The target was a PRC-barrel domain-containing protein from an unclassified Streptomyces.

Target sequence: MLLSEISGRTVMSAAEATTLGVVDGLVLAPGRGRVAALRLRRTGGSANLLPWSGIRAVGEDAVMAADRDALRRPDGELKPLAEASEDLVGKRLLTDAGTDEGQLADIDFSADSGVVLALRTDSGQYPGTALVGIGSYAAVLRVP

Starting nanobody, numbered sequentially along the chain: EVQLVESGGGLVQAGGSLRLSCVASGIDIQNDLMAWYRQPPGNERDWVATIGDTETVQADSVKGRFTVSRDNAKNTLYLQMNSLEPEDTATYYCWDNDYEIWGQGTLVTVSS

Folding the sequences together gives this model.
């Protein structure tokens, strides 16, 4: 599943049968090669992150959370990850040897597990396993 | 000791098929994030395909031709390569991301 495919998808609470927000981006945990959370917009408050553990299902028409209490504020361990994961599309890619590999265009991840499978650029692809770290300036890729 | 051992490489004509195996010992690869890479002669190691728990993704250059799979009972990762081209000539390596280990590689030569 691509970030571009899930962007704009409605997030629903199963327990309350209400809309919680709309998918706006990903929060990555690069050391684990996984999506840590979905970033939402139109949540009506500061709790705009849906941690992967709070996702009941990633459906074709909606992302399902168990209830509204699944949403989190960007605090604690999520805060630095969420800040680093701002503006993922267009983020600079550097190798751990300091070579520019262009800009991140899309992310392919598992809808089932949240594993980052691939990073897509205008000129190529990288395995999700190459992602070493993400900061405000760039994401860093391991050279194999 | 922990090892990954690739096999199944060899000489094949263009348009042919091969199935590579990566047998793990000393670890259980079930649900590990694993990948195939290849190193063409005189070039750098390139990513080929990745397998997570159940989902797979292939590099664009091999999409539709190569399939990665895993047999948990045999503790083995596979790469099925179809419609082989001379550009696929390389040493193929197995990588386990969870243990951060490489195999020793198996050579595939595709002749025209």
């Amino acid at each position: 599943m691509l970030l571009s495919e899930i962007s704009g998808r409605t997030v629903m609470s199963a327990a309350e049968a209400t809309t919680l927000g709309v998918v706006d981006g990903l929060v990555l945990a690069p050391g684990r090669g996984r999506v840590a959370a979905l970033r939402l917009r139109r949540t009506g408050g500061s709790a705009n992150l849906l941690p992967w553990s709070g996702i009941r299902a990633v459906g074709e028409d909606a992302v399902m959370a168990a209830d509204r209490d699944a949403l989190r504020r960007p605090d604690g361990e999520l805060k630095p990850l969420a800040e680093a994961s701002e503006d993922l599309v267009g983020k600079r890619l550097l190798t751990d040897a300091g070579t520019d590999e262009g800009q991140l265009a899309d992310i392919d991840f598992s809808a089932d597990s949240g594993v980052v499978l691939a990073l897509r650029t205008d000129s190529g692809q990288y395995p999700g396993t190459a992602l070493v770290g993400i900061g405000s300036y760039a994401a860093v890729l391991r050279v194999p | 000791e922990v090892q990954l051992v690739e096999s199944g490489g060899g000489l094949v004509q263009a348009g042919g098929s091969l199935r590579l195996s990566c047998v793990a010992s000393g670890i259980d690869i079930q649900n590990d994030l694993m990948a195939w890479y290849r190193q063409p002669p005189g070039n750098e190691r390139d990513w080929v395909a990745t397998i997570g728990d159940t989902e797979t993704v292939q590099a664009d250059s091999v999409k539709g031709r190569f399939t990665v799979s895993r047999d948990n009972a045999k503790n083995t990762l596979y790469l099925q390569m179809n419609s082989l081209e001379p550009e696929d000539t390389a040493t193929y390596y197995c990588w386990d991301n969870d243990y951060e280990i490489w195999g020793q590689g198996t050579l595939v030569t595709v002749s025209s």

All structures and binding outcomes here were predicted by computation rather than measured.

The first round made V57N in the binder's CDR2, and the mutant ranked worse than the starting design. Val57 had rested against the target's Leu117 and Ala118, whereas the asparagine version could not be placed on the target with confidence. A polar amide was probably a poor match for those two nonpolar side chains. The starting sequence remained the working design.

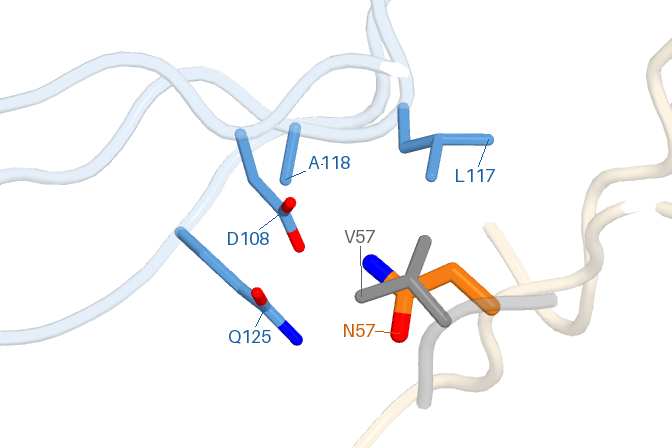
V57N is shown with target Asp108, Leu117, Ala118 and Gln125, with the old side chain in gray, the new one in orange and target residues in blue. The close-ups each come from a single predicted structure, whose polar contacts are dashed; a bond that most other predictions lack is treated as absent in the text.

Round 2 tried L33H in CDR1, which was predicted to be tolerated. Like leucine, His33 lay against the target's Val115 and Thr129, and it added a hydrogen bond to the backbone of target Val116. Elsewhere, binder Asp98 gained a salt bridge to target Arg34, and a backbone hydrogen bond to target Gln125 passed from binder Asp60 to Gln58. The extra polar contacts brought no net benefit, so Leu33 stayed.

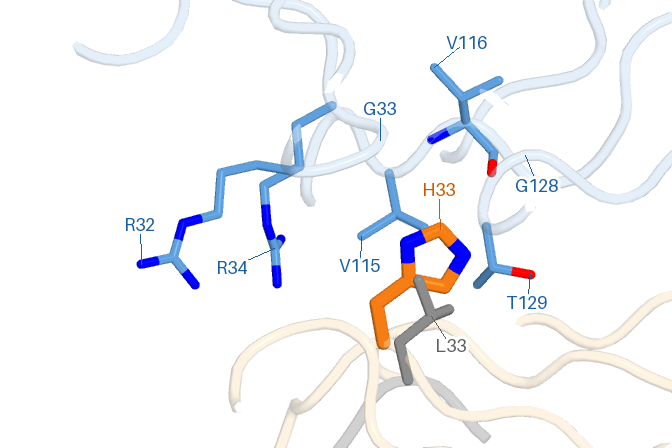
L33H is shown among target residues including Arg34, Val115, Val116 and Thr129.

In round 3, T50I in CDR2 left the ranking about the same. Thr50 had only grazed the target's Leu117 and Pro127. The mutant gave no reliable pose, so it was unclear whether the more hydrophobic isoleucine reached either one. Threonine was retained.

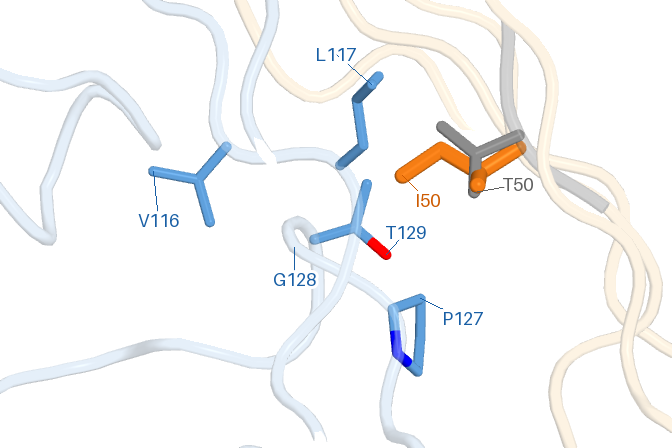
T50I is shown with target Val116, Leu117, Pro127, Gly128 and Thr129.

Round 4 introduced G52Y in CDR2 and produced a better predicted binder. Glycine, lacking a side chain, had made no lasting contact. Tyrosine packed against the target's Val115 and hydrogen-bonded to its Arg34, suggesting that a ring with a polar tip suited this mix of nonpolar and charged surface. Binder Leu33 lost its own contact with Val115, while binder Trp95 gained one with target Pro144. G52Y entered the working design.

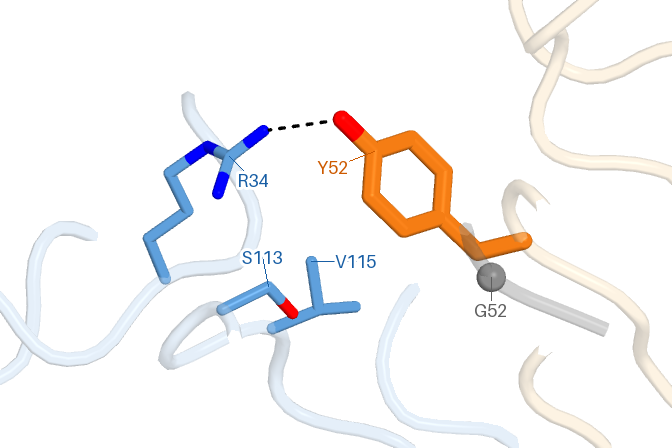
G52Y is shown with target Arg34, Ser113 and Val115.

E55F, the CDR2 mutation of round 5, was predicted to impair binding severely. Glu55 had hydrogen-bonded to the target's Ser110 and Ser113, although it sat near the like charge of target Asp112. With phenylalanine, the binding geometry became uncertain. Losing the polar group, adding a bulky ring, or both probably outweighed any relief from repulsion, and the mutation was dropped.

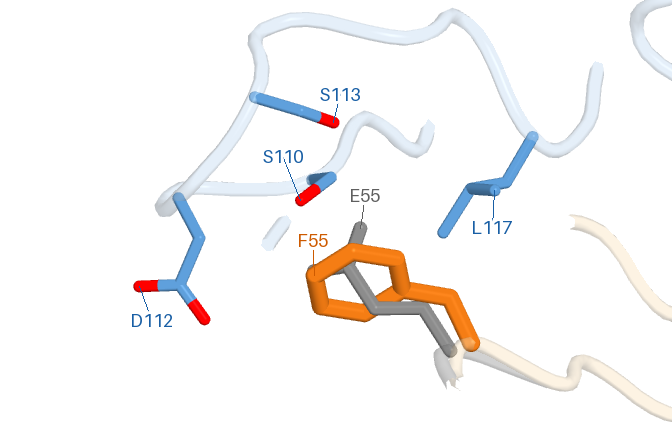
E55F is shown with target Ser110, Asp112, Ser113 and Leu117.

Round 6 combined Y52F with N97M in CDR3, and the pair ranked worse than the working design. Phenylalanine lacked the hydroxyl that had presumably linked Tyr52 to target Arg34, while methionine replaced an asparagine that had leaned on target Thr129. Neither new side chain could be located reliably, and neither mutation was tried alone, so the blame could not be assigned. Both were discarded.

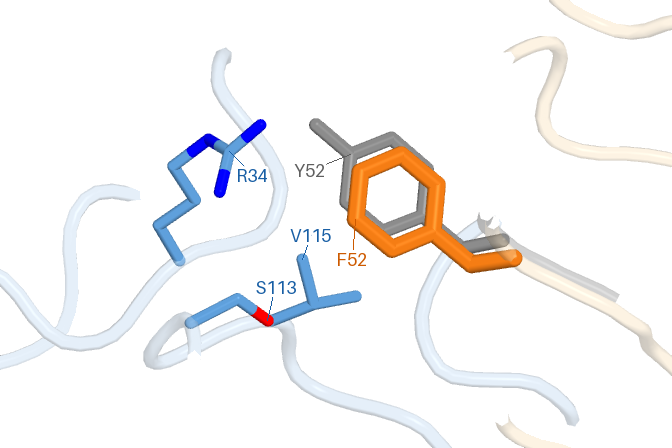
Y52F is shown with target Arg34, Ser113 and Val115.

Round 7 tested N97H, which was predicted to be neutral. Histidine touched the target's Thr129 as asparagine had, and the larger side chain found no additional partner. The working design kept Asn97.

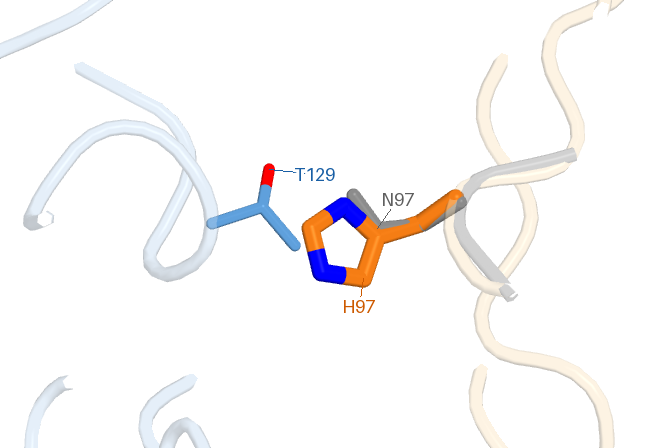
N97H is shown beside target Thr129.

In round 8, E55L and V57Y together gave a much poorer predicted binder. Leucine could not reproduce the hydrogen bonds from Glu55 to target Ser110 and Ser113, and tyrosine put a large ring where the compact Val57 had met target Leu117 and Ala118. No dependable pose emerged. The result echoed the earlier losses at both positions, but either mutation could have caused it, and neither was kept.

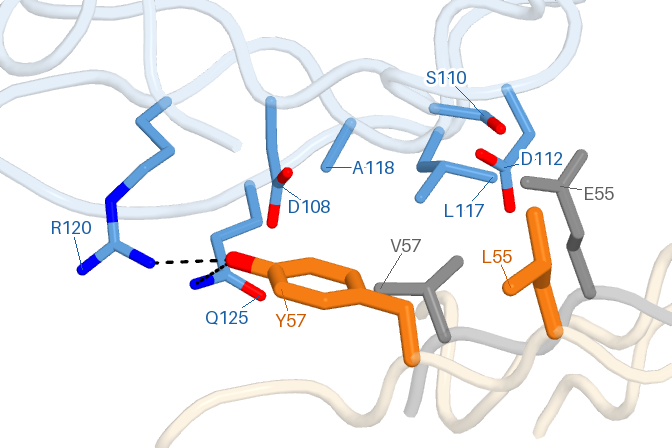
V57Y and E55L are shown with target residues including Ser110, Asp112, Leu117 and Ala118.

Round 9 paired E55D with E100D in CDR3, a combination predicted to improve binding. The shorter Asp55 kept the hydrogen bond to target Ser110, gave up the one to Ser113, and packed against Ser110 and Leu117, still close to the target's Asp112. Binder position 100 made no persistent contact with either side chain, and binder Trp95 shifted from target Pro144 to Thr129. A snugger fit at position 55 was a plausible explanation, although an indirect effect of E100D could not be excluded. Both were carried forward.

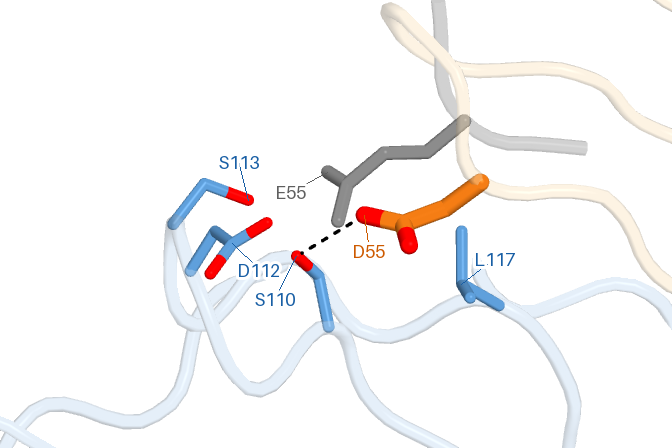
E55D is shown with target Ser110, Asp112, Ser113 and Leu117.

Round 10 made A59S in CDR2 and W95T in CDR3, which together were predicted to be damaging. Serine, like alanine, only brushed the target's Gln125. Threonine lost the contact that Trp95 had made with target Thr129. Removal of the broad indole ring looked the likelier cause, though the two mutations were never separated. The working design was unchanged.

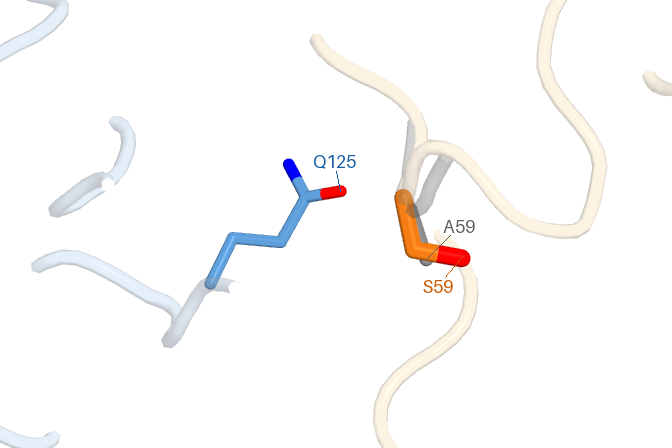
A59S is shown beside target Gln125.

With Q58Y in CDR2, the design of round 11 ranked far worse. Position 58 kept its backbone hydrogen bond to target Gln125. However, the binder's framework residue Asp60 lost its salt bridge to target Arg120 and exchanged its backbone hydrogen bond to Gln125 for a different hydrogen bond to that residue. The tyrosine may therefore have done its harm by disturbing a neighbour, a reason to inspect contacts beyond the mutated site. Gln58 stayed.

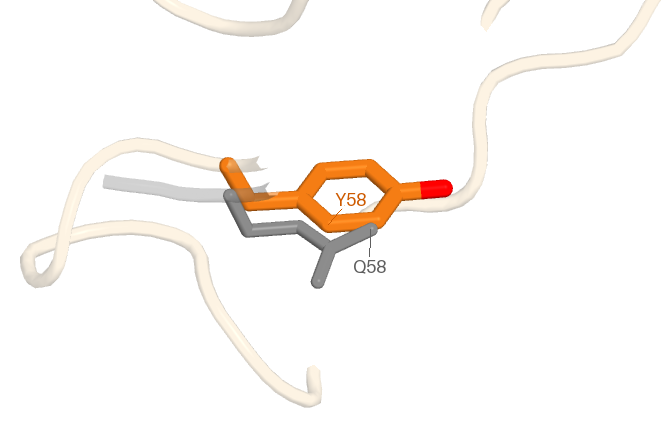
Q58Y is shown with no target residue close enough to be drawn.

Round 12 brought D53G in CDR2, and the mutation was predicted to be tolerated. Neither aspartate nor glycine engaged the target consistently, which fitted the lack of change. It was not adopted.

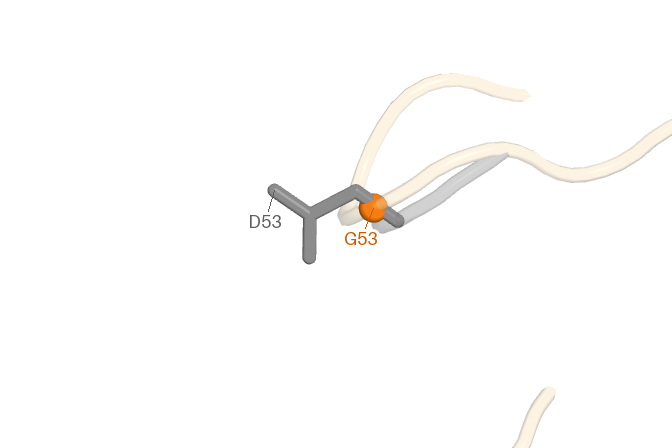
D53G is shown without target residues, none being near enough to draw.

In round 13, T54K in CDR2 and Y99N in CDR3 were jointly predicted to be advantageous. Thr54 had had no regular partner, but Lys54 formed a salt bridge with target Asp112, the acid lying near binder Asp55. Position 99 made no stable contact before or after, yet its neighbour Asp98 gained a salt bridge to target Arg32. Binder Tyr52 lost its hydrogen bond to target Arg34. Better charge pairing may have explained the gain, with either mutation contributing, and both joined the working design.

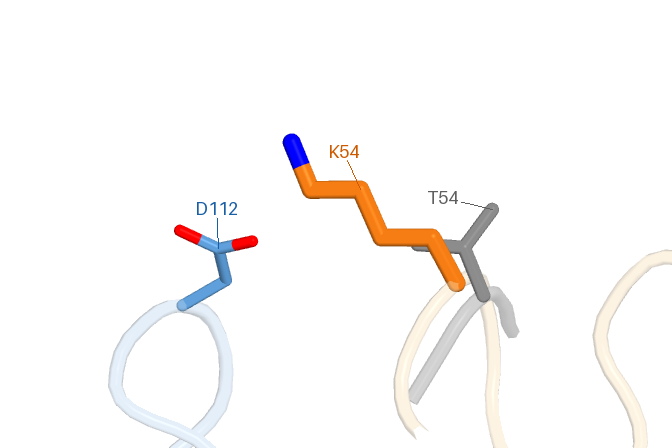
T54K is shown beside target Asp112.

Round 14 made M34L in CDR1, and the design ranked better. Neither methionine nor leucine held a contact with the target, so the interface contacts did not explain the result. Leu34 was kept.

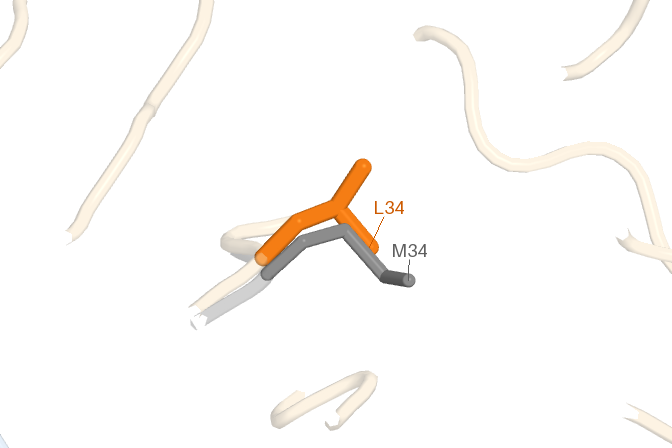
M34L is shown with no target residue within drawing range.

D55S, in round 15, ranked about level with the working design. Serine preserved the hydrogen bond to target Ser110 and the contact with Leu117. It removed the like charge near target Asp112 but also lost the packing against Ser110. This suggested that a small hydrogen-bonding side chain mattered more here than a negative charge. Asp55 remained.

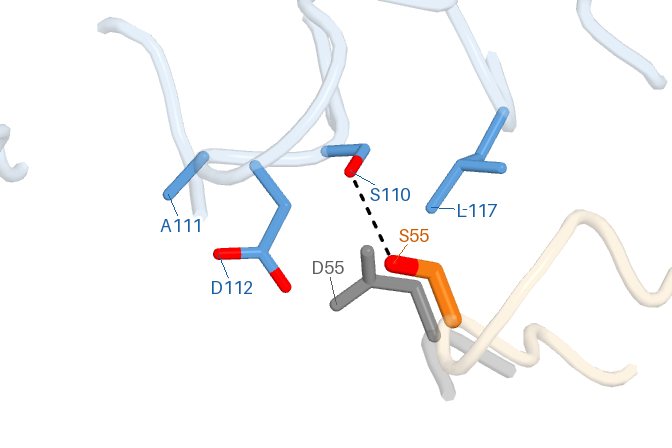
D55S is shown with target Ser110, Ala111, Asp112 and Leu117.

Round 16 repeated N97H, and this time it gave a better predicted binder. Asparagine had touched only target Thr129, whereas histidine also lay against target Arg32. Binder Tyr52 gained both packing and a hydrogen bond with that arginine, and binder Trp102 picked up a contact with target Pro144. The mutations accepted since round 7 had perhaps brought Arg32 within the histidine's reach, so a neutral result on one background had not settled the matter. His97 entered the working design.

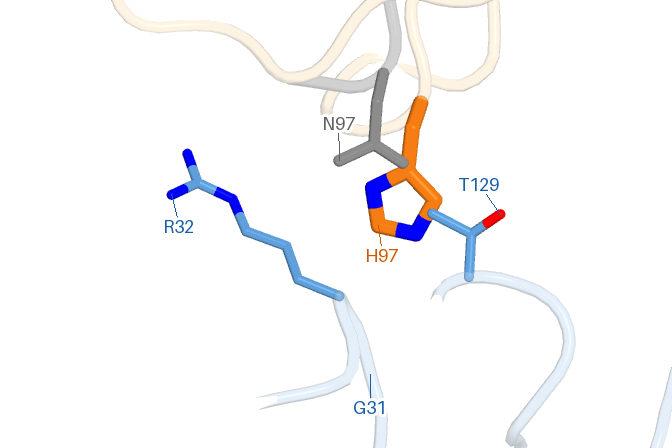
N97H is shown with target Gly31, Arg32 and Thr129.

Round 17 tried Y52D, which was predicted to be highly damaging. Tyr52 had hydrogen-bonded to target Arg32 and spread across Arg32, Ser113 and Val115. Aspartate still touched Val115 and hydrogen-bonded to Ser113, but it did not engage Arg32 despite their opposite charges. Binder Leu33 also lost Arg32, Asp55 lost target Leu117, and Asp53 came near the like charge of target Asp112, although binder Val57 regained target Ala118. Aspartate was probably too short to replace the ring and added acid to an already acidic loop. Tyr52 was retained.

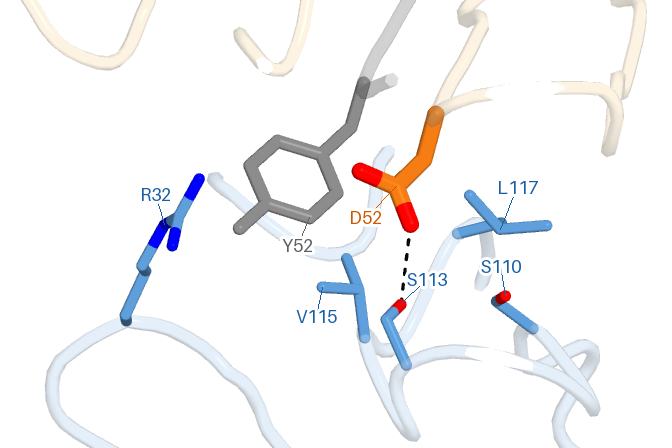
Y52D is shown with target Arg32, Ser110, Ser113, Val115 and Leu117.

The best design overall was the one from round 16, carrying M34L, G52Y, T54K, E55D, N97H, Y99N and E100D. It ranked far better than the starting nanobody, and its interface was modelled with confidence.

Final sequence: EVQLVESGGGLVQAGGSLRLSCVASGIDIQNDLLAWYRQPPGNERDWVATIYDKDTVQADSVKGRFTVSRDNAKNTLYLQMNSLEPEDTATYYCWDHDNDIWGQGTLVTVSS

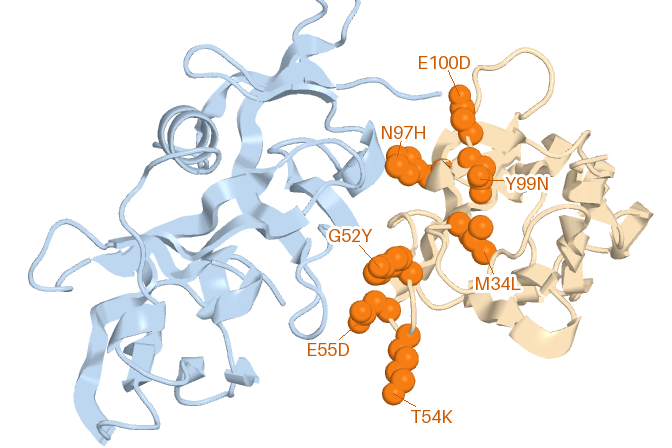
The whole final complex is shown with the target in pale blue, the binder in pale orange and the side chains that differ from the start as orange spheres.

For this target, the predictions favored a binder that gathered rings and an opposite charge around the target's Arg32. Binder Tyr52, His97 and Leu33 packed against it, and Asp98 supplied a salt bridge. Tyrosine at position 52 outranked both glycine and aspartate, while histidine at 97 helped only in the background where it reached the arginine.

Along the target's Ser110 and Leu117, the preference was for compact side chains: a small hydrogen-bonding residue such as aspartate or serine at binder position 55, and the nonpolar valine at 57. Lysine at 54 belonged to a favorable pair of mutations, although its salt bridge to target Asp112 was not among the final contacts. Leucine at 34 was favored without any visible role at the interface.

The rest of the modelled interface rested on binder residues present from the start. Trp47 covered target Gln125, Tyr126 and Pro127, while Tyr37, Trp95 and Trp102 met target Pro144, and Asp60 held target Arg120 and Gln125. The predictions favored keeping these aromatic residues and that acid. They argued against phenylalanine at 55, asparagine at 57, aspartate at 52 and tyrosine at 58, and, on the weaker evidence of paired mutations, against Y52F with N97M, E55L with V57Y, and A59S with W95T.